A binder for this site on a Streptomyces protein annotated as 6-O-methylguanine DNA methyltransferase has to satisfy several kinds of chemistry at once. The target presents tryptophans and tyrosine on a helix, histidine and arginines among nonpolar strand residues, and loops with exposed backbone. The binder has three helices and 66 residues with which to cover the greasy surfaces without leaving polar groups unpaired. All structures and binding effects described here are computed predictions, not laboratory measurements.

Target sequence: MAHGERGLAADQWRHWQETYSAHPGMYGSRPSAPARHAAEAFRAAGAAKVLELGAGHGRDALHFAREGFTVHATDFSATALDQLRHAARVEGLGDRITTSVHDVREPLPLADDSAEAVFAHMLLCMALSTPDIRALVDEVRRVLRPGGVFVYTVRHTGDAHYEAGTGHGDDIYEHGGFAVHFFSRRLVDDLAEGWRLADVHSFEEGELPRRLWRVTQTLPR

Starting binder: MDKRFEELAEKLVSLIDSGASEEEIEAAYKELEIVAGFASGNPEIYAEMDSIAKFYKKEVPKLFKN

The predicted pose of the binder on its target:
């Protein structure tokens, strides 16, 4: 094996890292596939007001706003939400997006029946205990109007990294200081108690890949 | 960027650059993949690991051909 070829590979690697560092806007500028699907489902249900939980820098919130929805976006990071508001103003969408800094382990800062749709991508599986997840779904139920739609995505127990780290029970695994709550189909069904479970779709995302459930459930009228 | 992730990525690069065995390089990649998979809720780590995985799958096998 020629040393120059290995050196070239390492040089290409460093170049890719430098490129990503120099262009931080390259990450997550397009909506996620789940957000595109969710926008269609929300429109079919007649929703106009979308609550996004864990919006981050807001690529999905911006997509919902471009599609004509009024969006309330929550996230733990004030910095991420500042960037979202800035991006919304630049695109002429400032009147469609409002934000709240919020930790989803606390009650949602919204009134009963104030949202028509809720979207949460890769949030419920992020280091939340089963009781925390149940409490959050109860809060989503509270803020949704009857007939409202909840779409969420989570890592599932078929993910390649399921069981790879240290087990904490309840399909919670930890590696390198990061905990993931992998969702079994049973947990999905359990969280849909009192809802109409409209769809449970398994899909892969990215080069790892991540193996996810996309769950659509509606609150009875 | 997570310091653990960055250290493992640097280790992988160092092994490739120094001419380490295919087995050593694969082991370093697997550890990086696991750490990044658990941290992939961080969009910066996710995007970086996605790029690393694409590069690794495309370019690293070429180092061991012929």
């Amino acid at each position: 094996m020629a040393h120059g070829e290995r050196g070239l590979a390492a040089d290409q690697w460093r170049h890719w890292q430098e490129t990503y560092s120099a262009h931080p806007g390259m990450y997550g500028s397009r909506p996620s596939a789940p957000a595109r699907h969710a926008a269609e489902a929300f429109r079919a249900a007649g929703a106009a007001k979308v609550l996004e939980l864990g919006a981050g820098h807001g690529r999905d919130a911006l997509h919902f706003a471009r599609e004509g929805f009024t969006v309330h976006a929550t996230d733990f990071s004030a910095t991420a939400l500042d960037q979202l508001r800035h991006a919304a103003r630049v695109e002429g969408l400032g009147d469609r997006i409002t934000t709240s800094v919020h930790d989803v382990r606390e009650p949602l800062p919204l009134a009963d029946d104030s949202a028509e749709a809720v979207f949460a991508h890769m949030l419920l599986c992020m280091a939340l205990s089963t009781p925390d997840i149940r409490a959050l779904v109860d809060e989503v139920r509270r803020v949704l109007r009857p007939g409202g739609v909840f779409v969420y995505t989570v890592r599932h127990t078929g993910d390649a990294h399921y069981e790879a780290g240290t087990g904490h029970g309840d399909d919670i695994y930890e590696h390198g200081g990061f905990a993931v709550h992998f969702f079994s189909r049973r947990l999905v069904d359990d969280l849909a108690e009192g809802w109409r479970l409209a769809d449970v779709h398994s899909f892969e995302e990215g080069e790892l890949p991540r193996r996810l459930w996309r769950v659509t459930q509606t609150l009875p009228r | 960027m997570d310091k653990r992730f960055e250290e493992l990525a640097e280790k992988l690069v160092s092994l490739i650059d120094s001419g380490a065995s295919e087995e050593e390089i694969e082991a370093a990649y697997k550890e990086l993949e696991i750490v990044a998979g658990f941290a992939s809720g961080n969009p910066e780590i996710y995007a970086e690991m996605d790029s690393i995985a694409k590069f690794y799958k495309k370019e690293v096998p070429k180092l061991f051909k012929n």

The first step is S40→Q + E48→L, and the complex is predicted to be tighter than with the starting design. Binder S40, in a loop, hydrogen-bonds to target R155 and R210; glutamine instead reaches the backbone of target C125 and lies against V180. On helix 3, leucine trades the glutamate's hydrogen bond to target Q17 for nonpolar contact with W13 and W16, a natural match for indole rings. Either substitution could supply the gain, and both are carried forward.

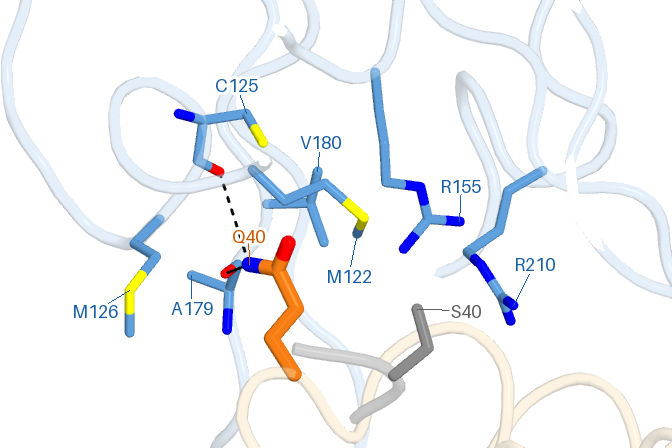
Binder S40→Q near target C125, R155, V180 and R210, with the old side chain gray, the new one orange and the target's residues blue. These views use one predicted model apiece and draw its polar contacts as dashes; some don't hold up in repeat predictions, and the text doesn't count them.

With D17→Q + F55→Y, engagement with the target is predicted to stay level with the best design so far. Binder D17 hydrogen-bonds to the backbone of target G7, A9 and A10, whereas glutamine only rests on A10. The tyrosine keeps target A9 and W16 but lets go of L8 and Q12. New contacts from binder I16 and L63 to target R6 may compensate. Neither substitution is kept.

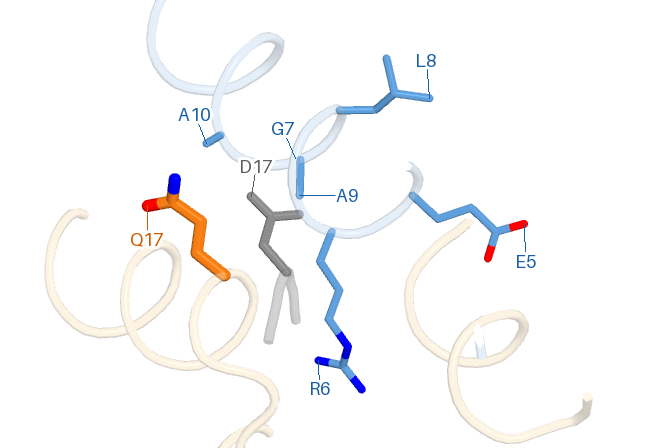
Binder D17→Q beside the target stretch from E5 to A10.

After A9→N + E59→F, the binder is expected to hold the target more loosely. Binder A9 sits against target W13, and asparagine turns that nonpolar contact into a hydrogen bond, which may not repay the cost of taking an amide out of water. Binder E59 only grazes target L8, and phenylalanine finds no lasting partner there. The pair is dropped.

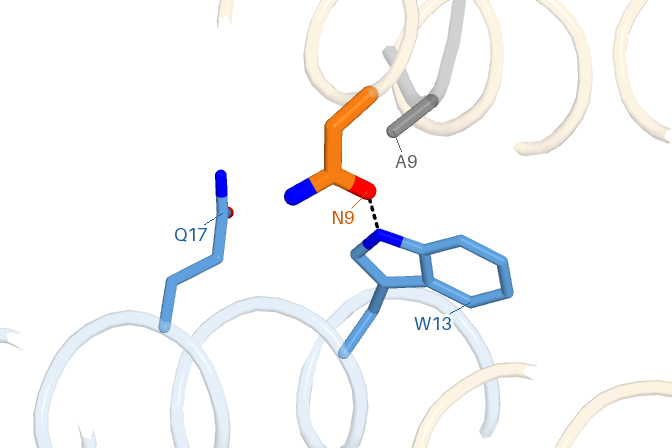
Binder A9→N with target W13 and Q17.

Following I34→Y + Q40→V + L48→Y, the target is predicted to be bound less well than by the best design so far. Both tyrosines reach further, Y34 to target A164 and G165, and Y48 to target Q17 and Y20. Valine meets target M122, M126 and V180, but its side chain cannot hydrogen-bond to the C125 backbone. That loss, or the added aromatic bulk, may outweigh the new contacts.

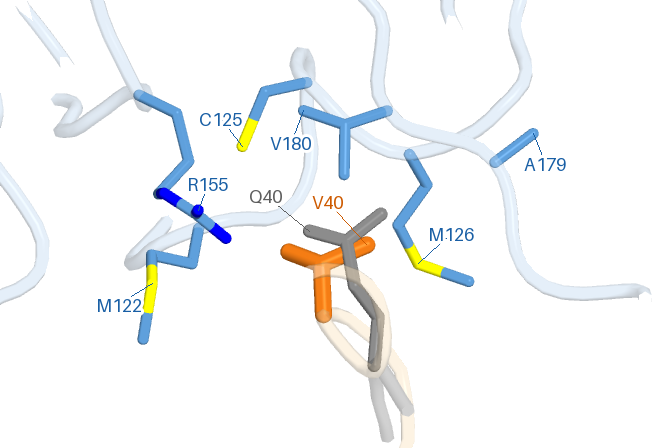
Binder Q40→V among target M122, C125, M126 and V180.

The D17→E + Q40→K variant is, by prediction, a far worse binder. It cannot be placed reliably on the target, so there are no new contacts to interpret. Both original side chains hydrogen-bond to target backbone, and lysine would bring a positive charge near target R155, but these are only possible causes.

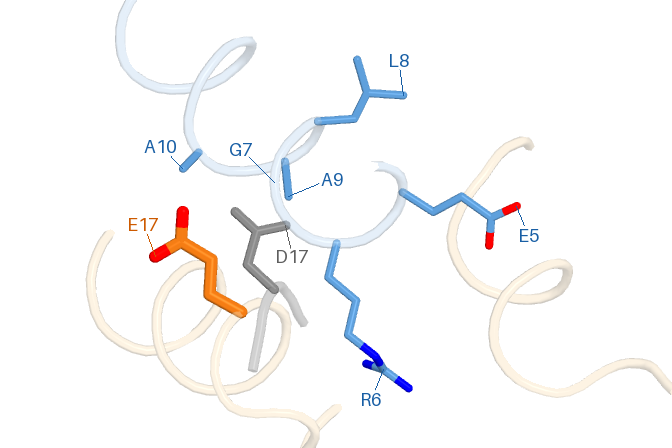
Binder D17→E alongside target G7, L8, A9 and A10.

Given I34→L + S51→P, the model expects improved binding. Leucine stays on target H175 while giving up H161, and proline touches target W16 just as serine does, so the contacts do not explain the gain. Proline's nonpolar ring may suit the tryptophan better than a hydroxyl does, although proline usually strains a helix. Both substitutions join the best design so far.

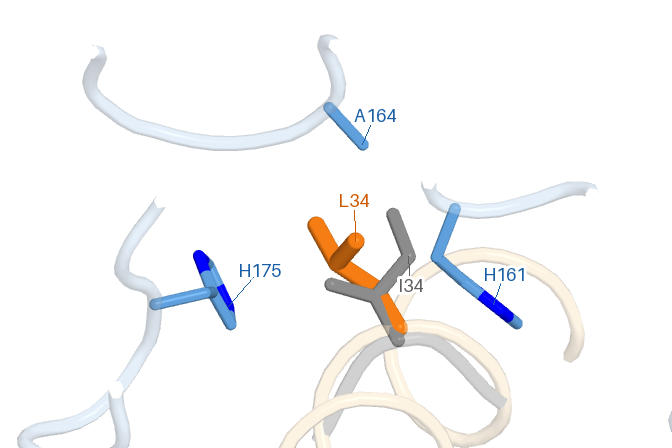
Binder I34→L near target H161, A164 and H175.

The complex with E33→A + V35→Y + Y46→Q is computed to be tighter than that of the best design so far. Binder V35 hardly reaches target H175, whereas tyrosine spreads over H175, G176 and F178. Glutamine at 46 hydrogen-bonds to target R210, where the old ring simply leaned on it. Alanine at 33 largely withdraws from target H161, which binder L34 now contacts. The wider aromatic cover and the new hydrogen bond are both plausible contributors, and all three substitutions are kept.

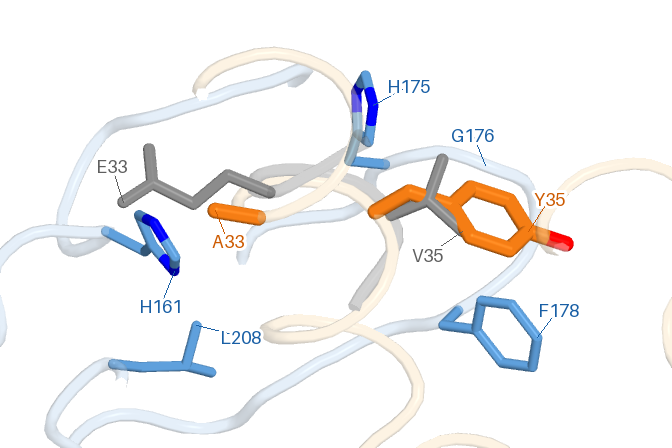
Binder V35→Y + E33→A with target H161, H175, G176 and F178.

For I52→V + K54→G, predicted engagement remains steady. Valine is shorter than isoleucine but still reaches target W13 and W16. Glycine gives up most of the lysine's contact with target E207, while binder K57 settles against that glutamate and perhaps makes up the difference. The best design so far is unchanged.

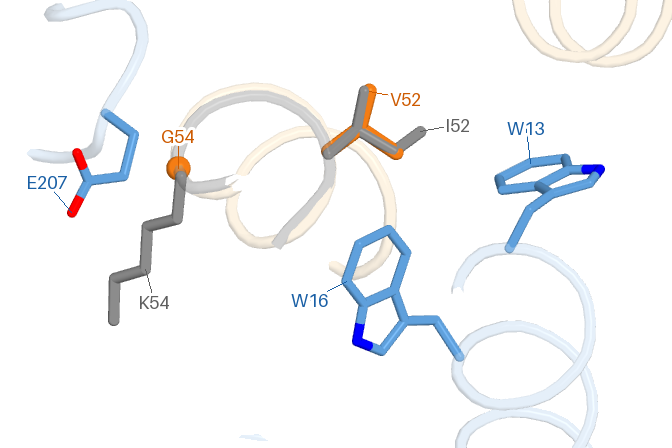
Binder I52→V + K54→G with target W13, W16 and E207.

After F38→K + Q40→F + L48→Y, the modelled hold on the target is far looser, and no dependable bound arrangement emerges. In the best design so far, binder F38 fills a pocket lined by target H161, A164, Y173, E174, H175, F178, V180 and F182. Burying lysine among so many rings would probably be costly. The step also removes the amide of binder Q40 and enlarges residue 48, so the blame cannot be apportioned.

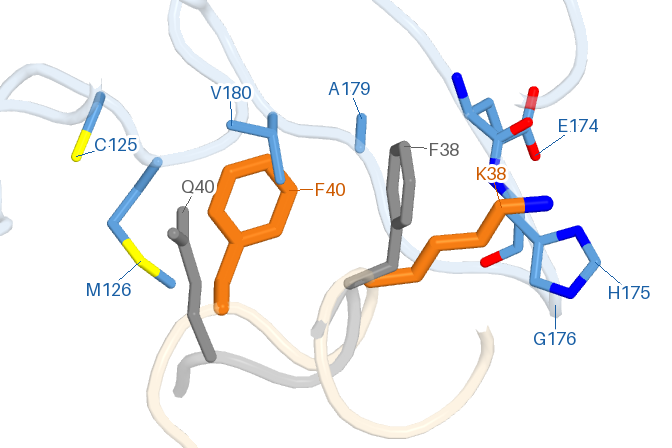
Binder F38→K + Q40→F, laid onto the earlier design's pose, near target C125, M126, H175 and V180.

Following A39→S + A53→L, the target is expected to be bound less well. Serine still meets target F178 and leucine still meets target E207, so the direct contacts say little. Each is arguably a poorer match, with a hydroxyl beside a phenyl ring and a larger hydrocarbon beside a carboxylate. Hydrogen bonds from binder D17 to target L8 and from the binder A36 backbone to target R210 also disappear.

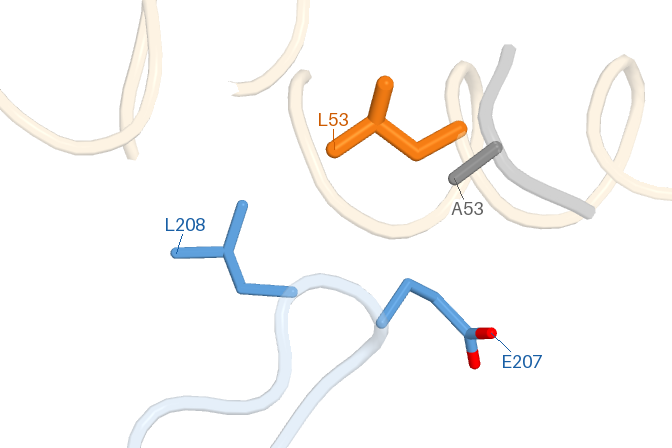
Binder A53→L beside target E207 and L208.

The E44→V + I52→L variant is predicted to be as good a binder as the best design so far. Valine takes over the contact with target Y20, and leucine preserves those with target W13 and W16. Together with the earlier valine at 52, this suggests that the exact aliphatic shape matters little there. The pair is not adopted.

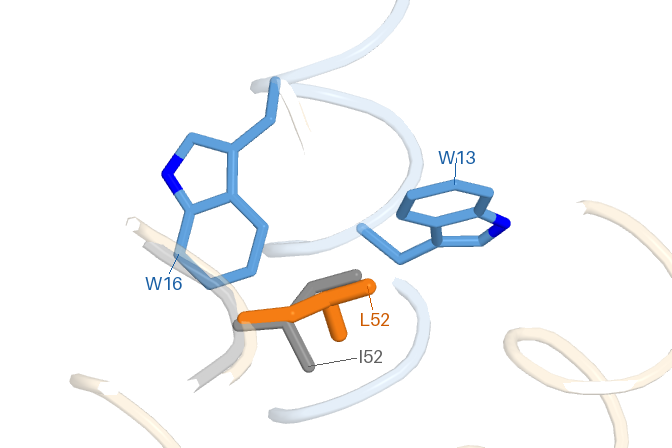
Binder I52→L against target W13 and W16.

Given G37→A + F38→L, the model expects diminished binding. Leucine retains target E174, H175, V180 and F182 but no longer reaches H161, A164, Y173 or F178, as though it underfills the pocket. Alanine adds contact with target H161, while the backbone hydrogen bonds from binder residues 36 and 37 to target R210 are lost. Either the smaller side chain or the disturbed backbone could be responsible.

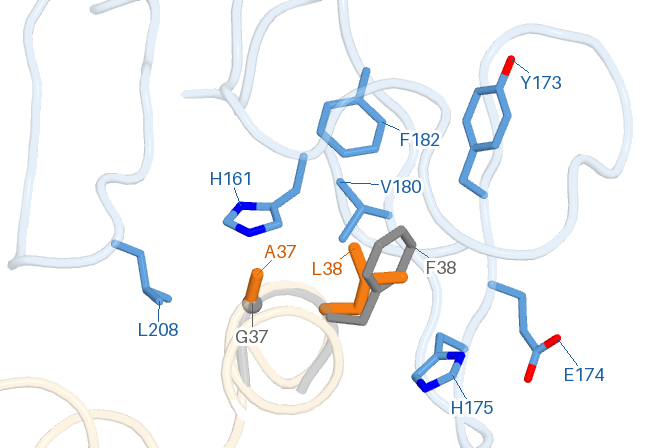
Binder G37→A + F38→L among target H161, Y173, H175, V180 and F182.

With E6→P + E44→D, the computed complex is about as tight as that of the best design so far. Binder residue 6 only brushes target W13 in either form, and aspartate stays against target Y20 while adding a hydrogen bond. Binder M1 loses target W13 and Q17 with no evident net cost. Neither substitution is carried forward.

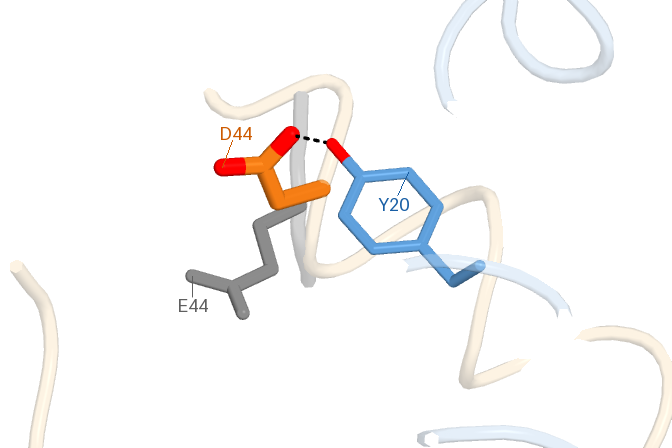
Binder E44→D next to target Y20.

For Y35→H + L48→P, engagement is predicted to fade. Histidine only skims target H175 and F178, which the tyrosine covers. Proline loses the leucine's contact with target W13 and W16, and may also distort helix 3 by sitting one turn from binder P51. The step thus uncovers two separate aromatic patches, and their shares of the loss cannot be told apart.

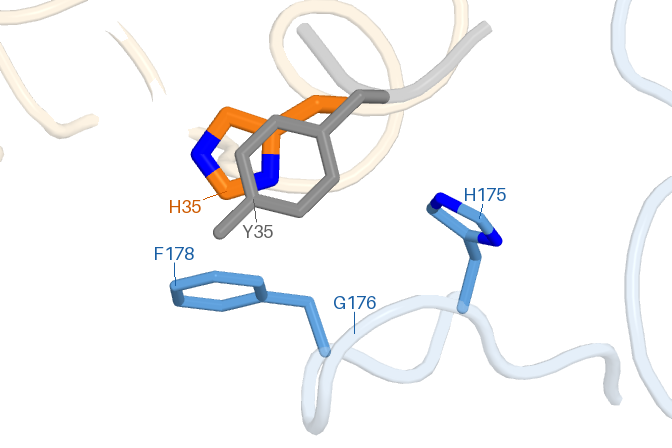
Binder Y35→H with target H175, G176 and F178.

After M1→T + A36→D, the binder is predicted to hold on far more loosely. Aspartate forms a salt bridge with target R210, but binder Q46 loses its hydrogen bond to the same arginine, and binder A53 leaves target E207. Threonine also fails to replace methionine on target W13 and Q17. Those M1 contacts vanish harmlessly with E6→P + E44→D, so suspicion falls on the aspartate, whose desolvation may cost more than the salt bridge returns, though it is not tested alone.

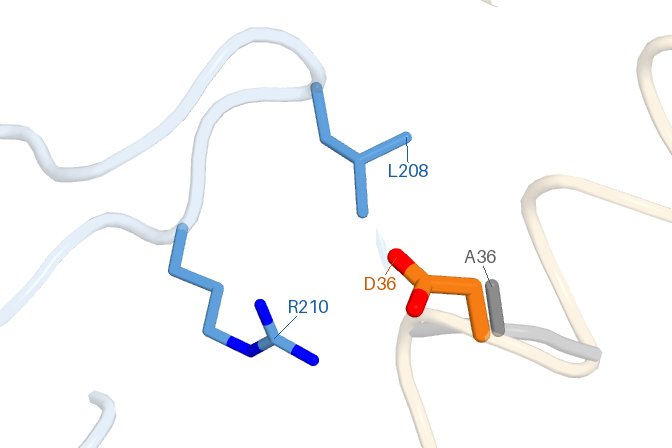
Binder A36→D near target L208 and R210.

Following Q40→W + G41→I + D50→V, the target is bound less well in the prediction. By now binder Q40 nestles among target M122, M126 and V180 and hydrogen-bonds to R155 and the C125 backbone; tryptophan keeps only M122. Valine removes the hydrogen bond from binder D50 to the target E207 backbone. Isoleucine gains contact with target M126, but the extra hydrophobic bulk seems a poor exchange for those polar links.

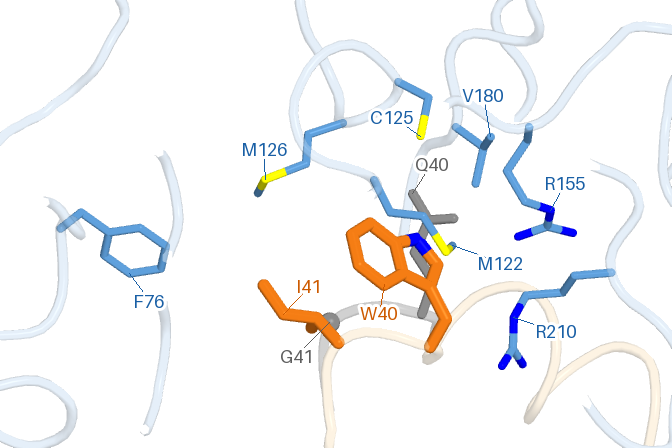
Binder Q40→W + G41→I near target M122, C125, M126, R155 and V180.

The D17→E + A47→E variant is modelled as a worse binder. Binder D17 hydrogen-bonds to the backbone of target L8, A9 and A10 at the start of a helix, where a carboxylate is a natural cap. Glutamate, one methylene longer, merely touches A10. At 47, glutamate reaches the target G28 backbone but leaves Y20, and neighbouring binder L48 loses target W13. Since the D17→Q variant gives up the cap without a net penalty, the trouble may lie partly at 47.

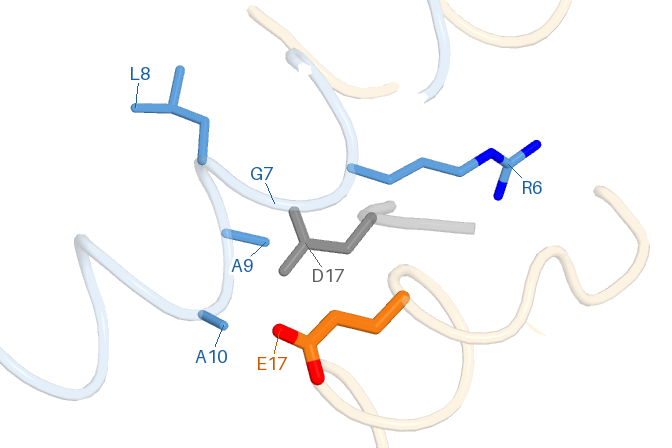
Binder D17→E beside the target stretch from R6 to A10.

Given Q40→K + P51→L, the model expects sharply diminished binding. Lysine stays against target M122 and M126 but loses V180 and the hydrogen bonds to C125 and R155, and its charge may be unwelcome near that arginine. Leucine keeps target W16 and adds Y27. Both variants carrying K40 fare very badly, which points toward the lysine, although each includes a second substitution.

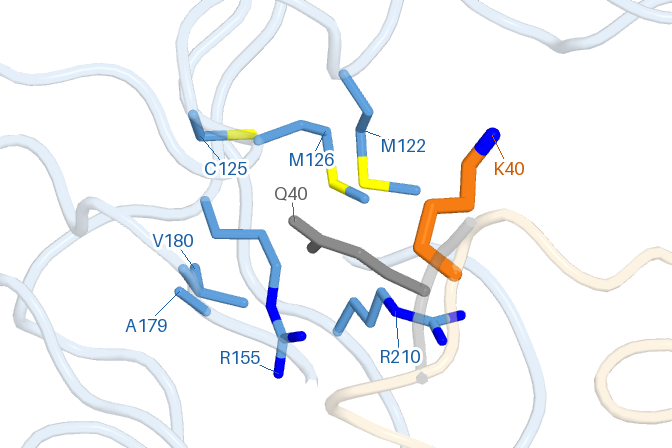
Binder Q40→K among target M122, C125, M126, R155 and V180.

The best design overall carries E33→A + I34→L + V35→Y + S40→Q + Y46→Q + E48→L + S51→P and is predicted to bind far better than the start.

Final binder: MDKRFEELAEKLVSLIDSGASEEEIEAAYKELALYAGFAQGNPEIQALMDPIAKFYKKEVPKLFKN

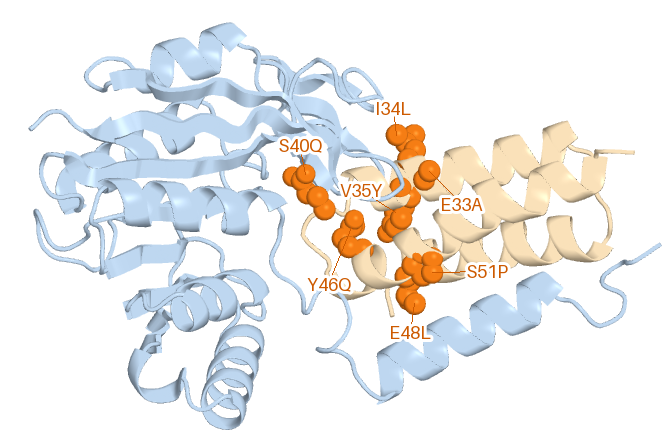
The whole final complex, with the target pale blue, the binder pale orange and the side chains that differ from the start as orange spheres.

The predictions favor a binder that covers two aromatic regions of this target. On the strand side, that means phenylalanine at binder position 38 to fill the pocket, tyrosine at 35 over target H175 and F178, and leucine at 34 beside them. On the helical side, target W13 and W16 are best served by moderately sized nonpolar residues: leucine at binder position 48, proline at 51, alanine at 9, and isoleucine, valine or leucine at 52. Polar groups are favored where they find specific partners, notably binder Q40 with target R155 and the C125 backbone, binder Q46 and the backbone at 36 and 37 with target R210, and binder D17 and D50 with exposed target backbone. Binder positions 6, 44 and 54 appear more forgiving.

Because the substitutions come in groups, the warnings are also inferences. The predictions weigh most heavily against variants with lysine at 38 or 40, or aspartate at 36. They also disfavor those with a hydrophobic residue at 40, a smaller side chain at 35 or 38, or tyrosine or proline at 48. An added contact, even a salt bridge, does not assure better predicted binding when existing hydrogen bonds are lost along the way.